Designing a minibinder for a GntR family regulator

The target is a GntR family transcriptional regulator from Micromonosporaceae, possibly a single domain of it.

Target sequence: MPYEQAEYRRIADGITGQIRSGELKAHEKLPSTAELAEKHHVSLATVNRAFGLLHDRGLVYGKQGKGVFVAEVE

Starting binder: SEEEDEDTIRDLRRYVRQIKREYPDELRRLENGNTDGFSEAQLEEIINFRSILRWYSDILRSAGDDEEDDD

Predicted starting complex, target first:
């Protein structure tokens, strides 16, 4: 696997697990793109890939000027 | 802050434009269901690019909902 492709999936899977375990609750704010990039030592593009995957899974939503939040999952 | 989020949106927009410039045929093939010839890794990557474009569009829609003019 390409290292950077593996990283975005690992980040997305980690956040998915936090949501499923209840560690992150609906409408809770996630760290910003820049914060996640710094924490994981990856590019902003890698984090945006992770958010794209999370959004496609229906797990997050974004509000410009306010951040990224955990979606309500039924 | 809003200023920091504007820089983030600018970076995301730049990445989206790069994706559309570099992978236009792949994105069109995915849209049309024509995925013959993609390896599993290539398919996963193009699907992820589509998810990034949708993510960007959704963020823009949330901001546009607050603006009244348009039409």

All structures and outcomes here come from computation, and none has been measured in an experiment.

1. Would I52L with I59V change predicted binding relative to the starting design, the first incumbent, whose Ile52 rests on target Arg49 and Ile59 on target Gln64? Yes, it becomes far weaker. The variant has no reliable bound pose. Both edits keep the side chains hydrophobic, so shape may matter, but neither can be blamed alone.

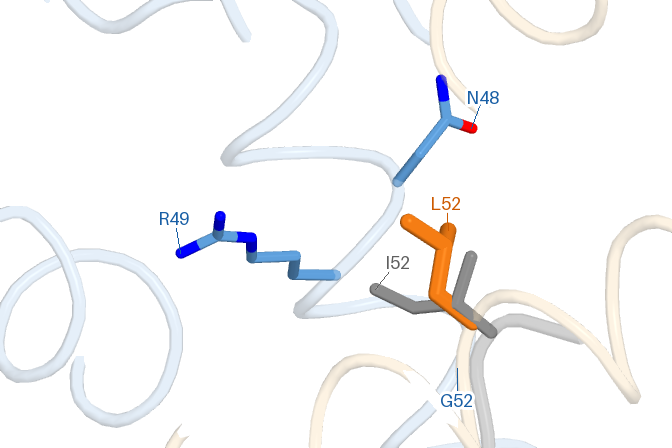
I52L is shown with the old side chain in gray, the new one in orange, and target Asn48, Arg49 and Gly52 in blue. Only one of the repeated predictions is pictured each time, with dashes for its possible hydrogen bonds; some don't hold up in repeat predictions, and the text doesn't count them.

2. Binder Ser51 lies against target Gly52 and Asp56, so what is the call on S51Y: keep, cut or indifferent? Cut; predicted binding worsens. Tyrosine retains those contacts and reaches target Leu53. However, binder Asn48 gives up its packing and hydrogen bonds with target Arg49 for a hydrogen bond to target Tyr8, suggesting that the bulky ring disturbs the neighboring fit.

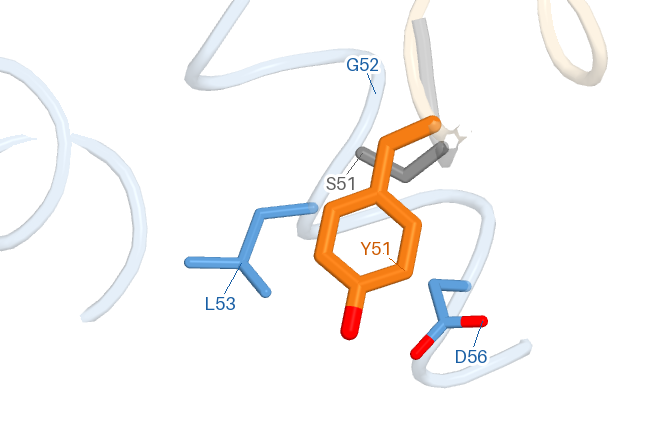
S51Y is shown with target Gly52, Leu53 and Asp56.

3. What is the expected affinity change for T8S, which replaces a helix 1 threonine touching target Thr33? An increase, and this variant becomes the incumbent. Serine only grazes target Thr33, so no added contact explains the gain. Removing the methyl group may ease crowding while preserving the hydroxyl.

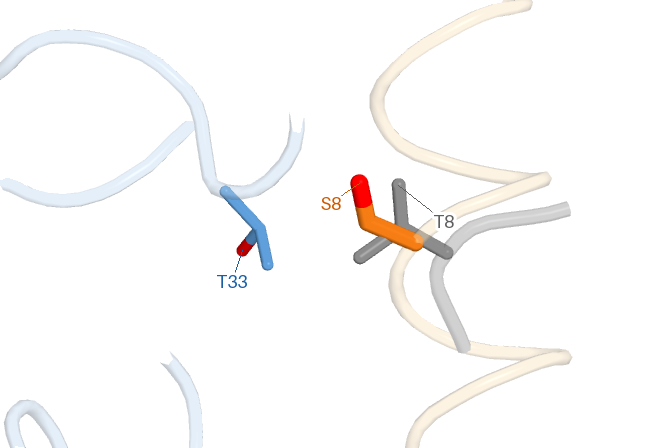
T8S is shown beside target Thr33.

4. Binder Glu4 sits near the like-charged target Glu35, while binder Trp55 spans target Phe51, Gly52, His55, Val60, Tyr61, Gly62 and Val68. Would E4D with W55F alter modelled binding? Yes, it strengthens, and both edits carry forward. Asp4 remains near the same negative charge, and Phe55 touches just target Phe51, His55 and Val68. Binder Ser8 gains hydrogen bonds to target Thr33, including its backbone, and binder Asp5 shifts from target Gly65 to Gly67. The smaller ring may let the binder settle better, though this step does not separate the edits.

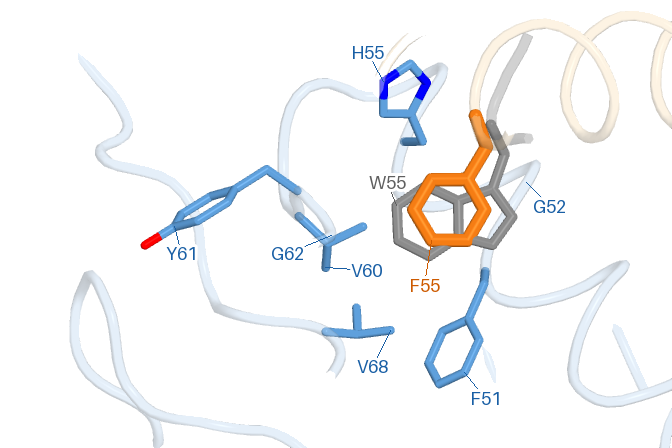
W55F is shown among target Phe51, Gly52, His55, Val60, Tyr61, Gly62 and Val68.

5. Is I9A with I52V one to keep, cut or shrug at, given that binder Ile9 meets target Gln64 and binder Ile52 meets target Asn48 and Arg49? Cut; computed binding worsens sharply. Ala9 still reaches target Gln64, while Val52 retains only target Arg49. Trimming both hydrophobic side chains may loosen packing at the interface or within the binder, but each edit's share is unknown.

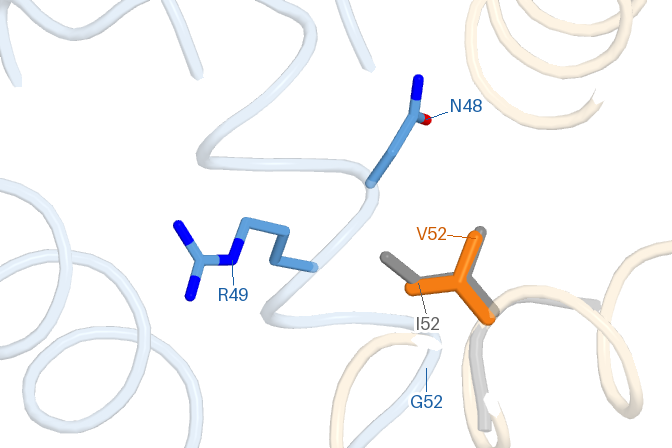
I52V is shown with target Asn48, Arg49 and Gly52.

6. What affinity change is expected from D7F, at a helix 1 aspartate with no lasting target contact? A large decrease. No dependable pose emerges, so the contacts cannot explain the cost of swapping this charge for an aromatic ring in the present incumbent.

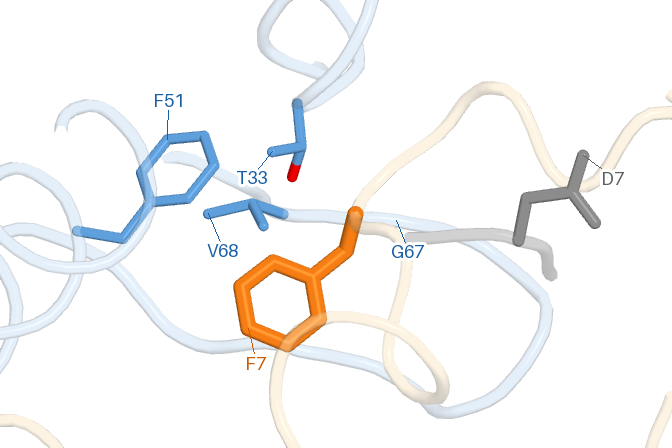
D7F is laid onto the earlier design's pose, with target Thr33, Phe51, Gly67 and Val68.

7. Would Y15L, replacing a helix 1 ring that lies across target Ala45, Asn48 and Arg49, leave predicted binding any different? No, essentially no different, and the incumbent stays. Leu15 touches only target Ala45, and binder Ile52 loses target Asn48. Meanwhile, binder Phe49 reaches target Arg49 and binder Ser51 hydrogen-bonds to the backbone of target Gly52, which may offset the losses.

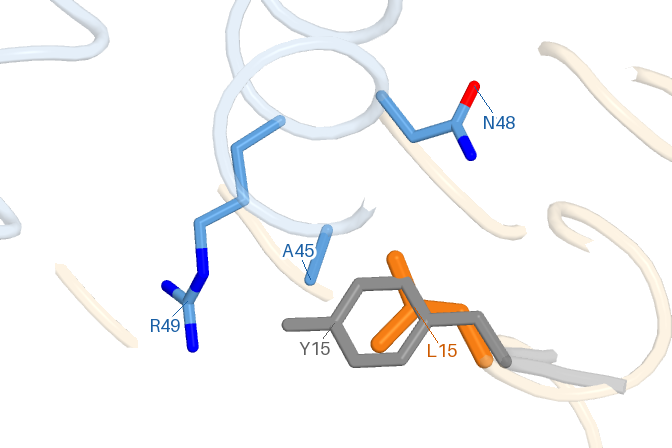
Y15L is shown with target Ala45, Asn48 and Arg49.

8. Binder Leu12 nestles against target Asn48, so is the call on L12N keep, cut or indifferent? Cut; modelled binding is far worse. The binder can no longer be placed with confidence. Although its target neighbor is polar, this position probably needs a hydrophobic side chain, since burying an amide without suitable hydrogen bonds is costly.

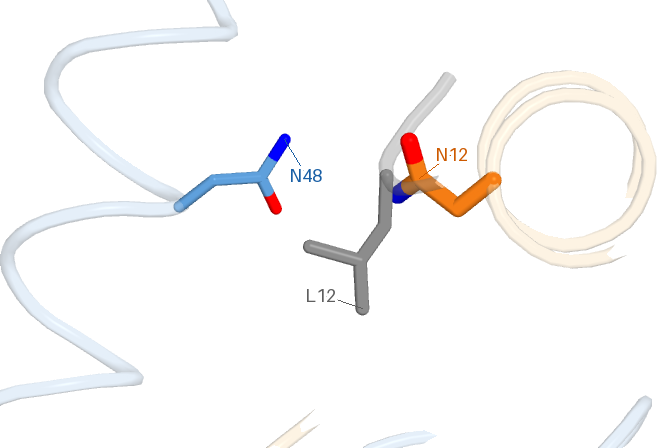
L12N is shown beside target Asn48.

9. Binder Asp58 touches and hydrogen-bonds to target His55, whereas binder Asp65 has no consistent partner on the target. What is the expected affinity change for D58S with D65L? None to speak of, so neither edit is retained. Ser58 preserves the hydrogen bond without the packing, Leu65 finds no regular partner, and binder Asp11 loses contact with target Leu44. Hydrogen bonding may matter more than charge at position 58.

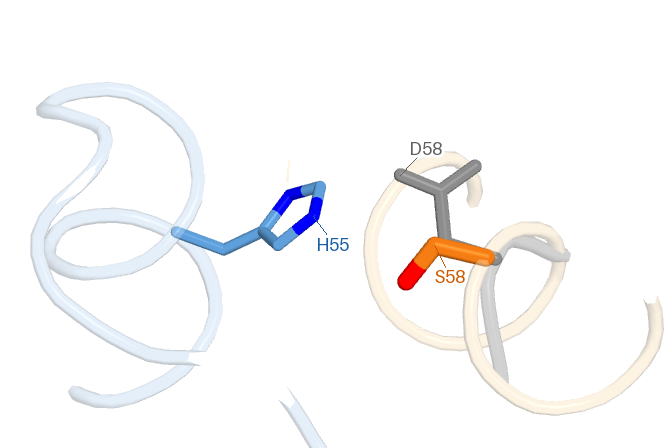
D58S is shown beside target His55.

10. Would E44F with I59L change computed binding, when binder Glu44 forms a salt bridge with target Arg9 and binder Ile59 rests on target Gly62 and Gln64? Yes, it becomes much weaker. There is no trustworthy pose to inspect. Phenylalanine cannot form the salt bridge, which is a plausible cause, but the altered branching at position 59 may also contribute.

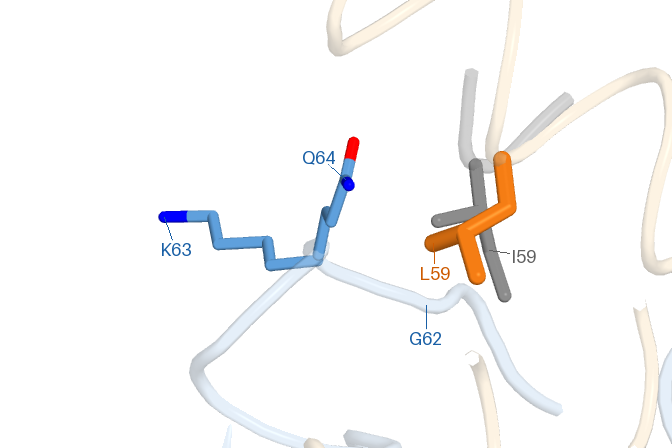
I59L is shown with target Gly62, Lys63 and Gln64.

11. Binder Asp4 lies near target Glu35, and binder Tyr15 covers target Ala45, Asn48 and Arg49. What is the verdict on D4E with Y15E: keep, cut or indifferent? Cut; predicted binding worsens. Glu4 still faces a like charge and Glu15 touches only target Ala45, although binder Phe49 gains target Arg49 and binder Asp66 forms a salt bridge with target Lys63. Leucine at position 15 sheds the same contacts without penalty, so the new charge there or the longer side chain at position 4 may be responsible.

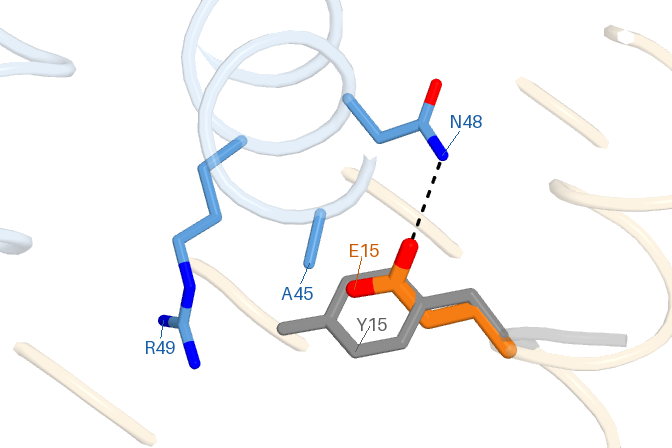
Y15E is shown with target Ala45, Asn48 and Arg49.

12. What happens to expected affinity when D7F and I52V come together, replacing an aspartate with no stable target contact and an isoleucine touching target Asn48 and Arg49? It increases, and both edits enter the incumbent. Phe7 lies against target Leu44 and Val52 keeps target Arg49. Binder Asp11 gains a hydrogen bond to target Asn48 and binder Phe49 meets target Arg49, while binder Ser8 now bonds only to the backbone of target Thr33. Since D7F alone fares badly, the smaller valine may permit a shift that accommodates the ring.

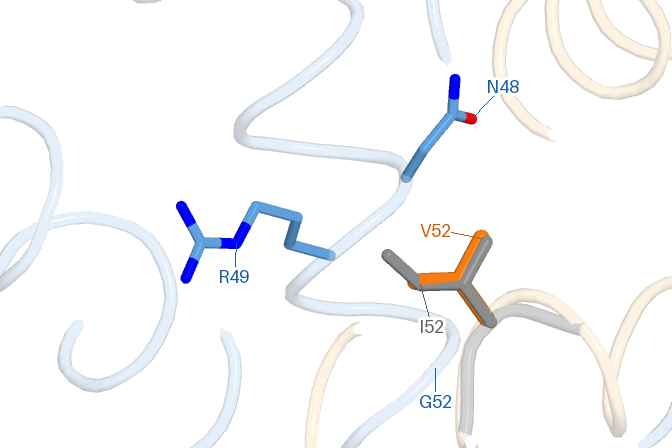
I52V is shown near target Asn48, Arg49 and Gly52.

13. Would E44K, at the helix 3 glutamate paired with target Arg9, make any difference to predicted binding? Yes, it becomes far weaker. No convincing bound arrangement is found. Lysine probably turns attraction to the arginine into repulsion, and this lone edit supports the importance of the salt bridge.

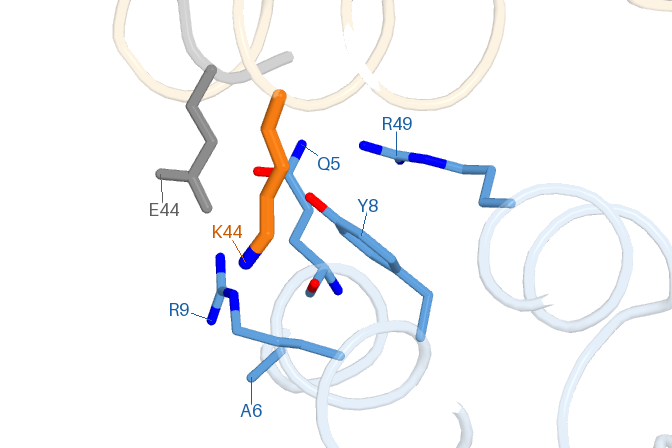
E44K is laid onto the earlier design's pose, with target Gln5, Ala6, Tyr8, Arg9 and Arg49.

14. Binder Asp5 forms a salt bridge with target Lys29 and touches target Lys66 and Gly67, while binder Glu44 pairs with target Arg9. Keep, cut or indifferent for D5S with E44P? Cut; modelled binding worsens greatly. Ser5 touches target Lys66 and hydrogen-bonds to its backbone, and Pro44 merely brushes target Tyr8. Binder Phe55 gains target Tyr61 and Gly62, but binder Phe7 leaves target Leu44. The lost salt bridges are a likely cause, and proline may also distort helix 3, though the effects cannot be separated.

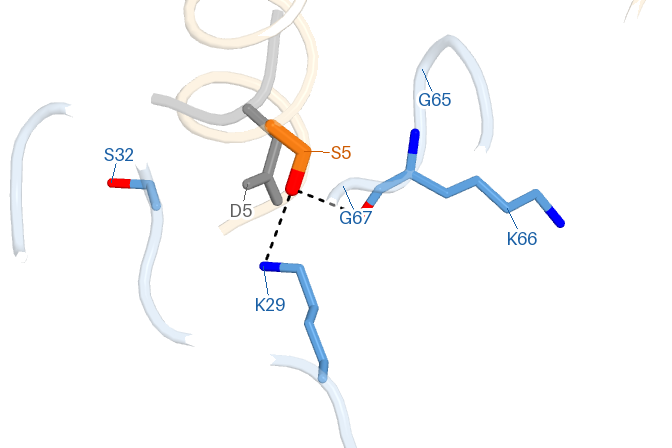
D5S is shown with target Lys29, Ser32, Gly65, Lys66 and Gly67.

15. What is the expected affinity change for S51A, where the serine touches target Gly52 and Asp56 and hydrogen-bonds to that glycine's backbone? A decrease. Alanine keeps the packing but lacks the hydroxyl, so the missing hydrogen bond is the likely cost. Together with S51Y, this suggests a site suited to a small polar side chain.

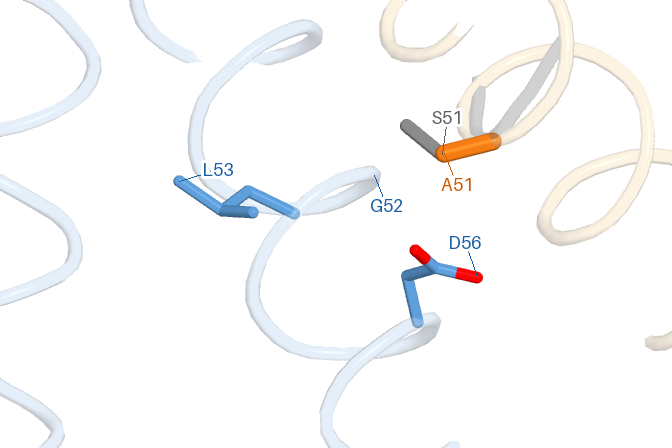
S51A is shown with target Gly52, Leu53 and Asp56.

16. Binder Tyr15 rests on target Ala45, Asn48 and Arg49, and binder Asp58 touches and hydrogen-bonds to target His55. Would Y15W with D58F alter computed binding? Yes, it weakens greatly. The pose becomes too uncertain to interpret. Phenylalanine cannot supply the side-chain hydrogen bond and tryptophan may be too bulky, so either edit or both could be responsible.

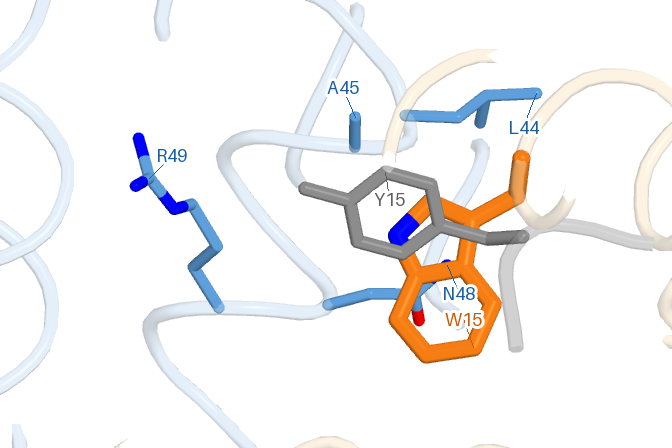
Y15W is shown with target Leu44, Ala45, Asn48 and Arg49.

The best design overall comes from step 12. It carries E4D, D7F, T8S, I52V and W55F, has a confidently modelled interface, and is predicted to bind far better than the starting design.

Final binder: SEEDDEFSIRDLRRYVRQIKREYPDELRRLENGNTDGFSEAQLEEIINFRSVLRFYSDILRSAGDDEEDDD

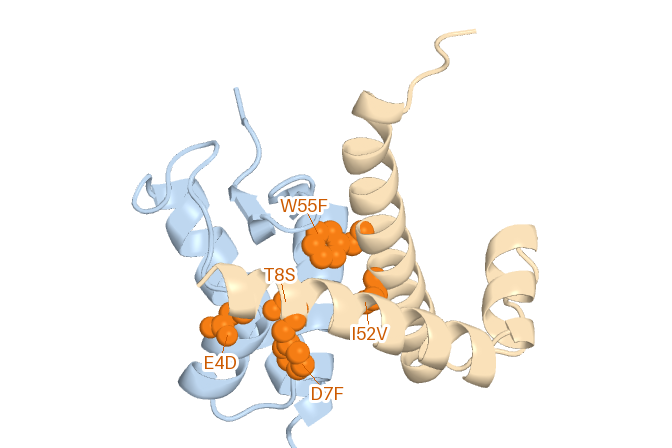
The whole final complex is shown with the target in pale blue, the binder in pale orange, and side chains that differ from the start as orange spheres.

What does this target want from a binder? On binder helix 3, the predictions favor a negative Glu44 opposite target Arg9, a small hydrogen-bonding Ser51 beside target Gly52, and Asn48, Phe49 and Val52 gathered around target Arg49. Binder Phe55, introduced together with Asp4, supplies a compact ring against target Phe51, His55 and Val68. Position 58 appears to need a hydrogen-bond partner for target His55, with aspartate or serine serving, and binder Ile59 covers target Gly62 and Gln64.

On helix 1, they favor a small Ser8 at target Thr33, a hydrophobic Leu12 at target Asn48, and probably an acidic Asp5 near target Lys29. Tyrosine or leucine serves at position 15. Binder Phe7 against target Leu44 is favored only in combination with Val52. The predictions argue against reversing the charge at position 44, adding bulk or losing the hydroxyl at 51, and making 12 polar. Less certainly, because the edits come in pairs, they also discourage glutamate or tryptophan at 15, phenylalanine at 58, alanine at 9, and replacing Ile59.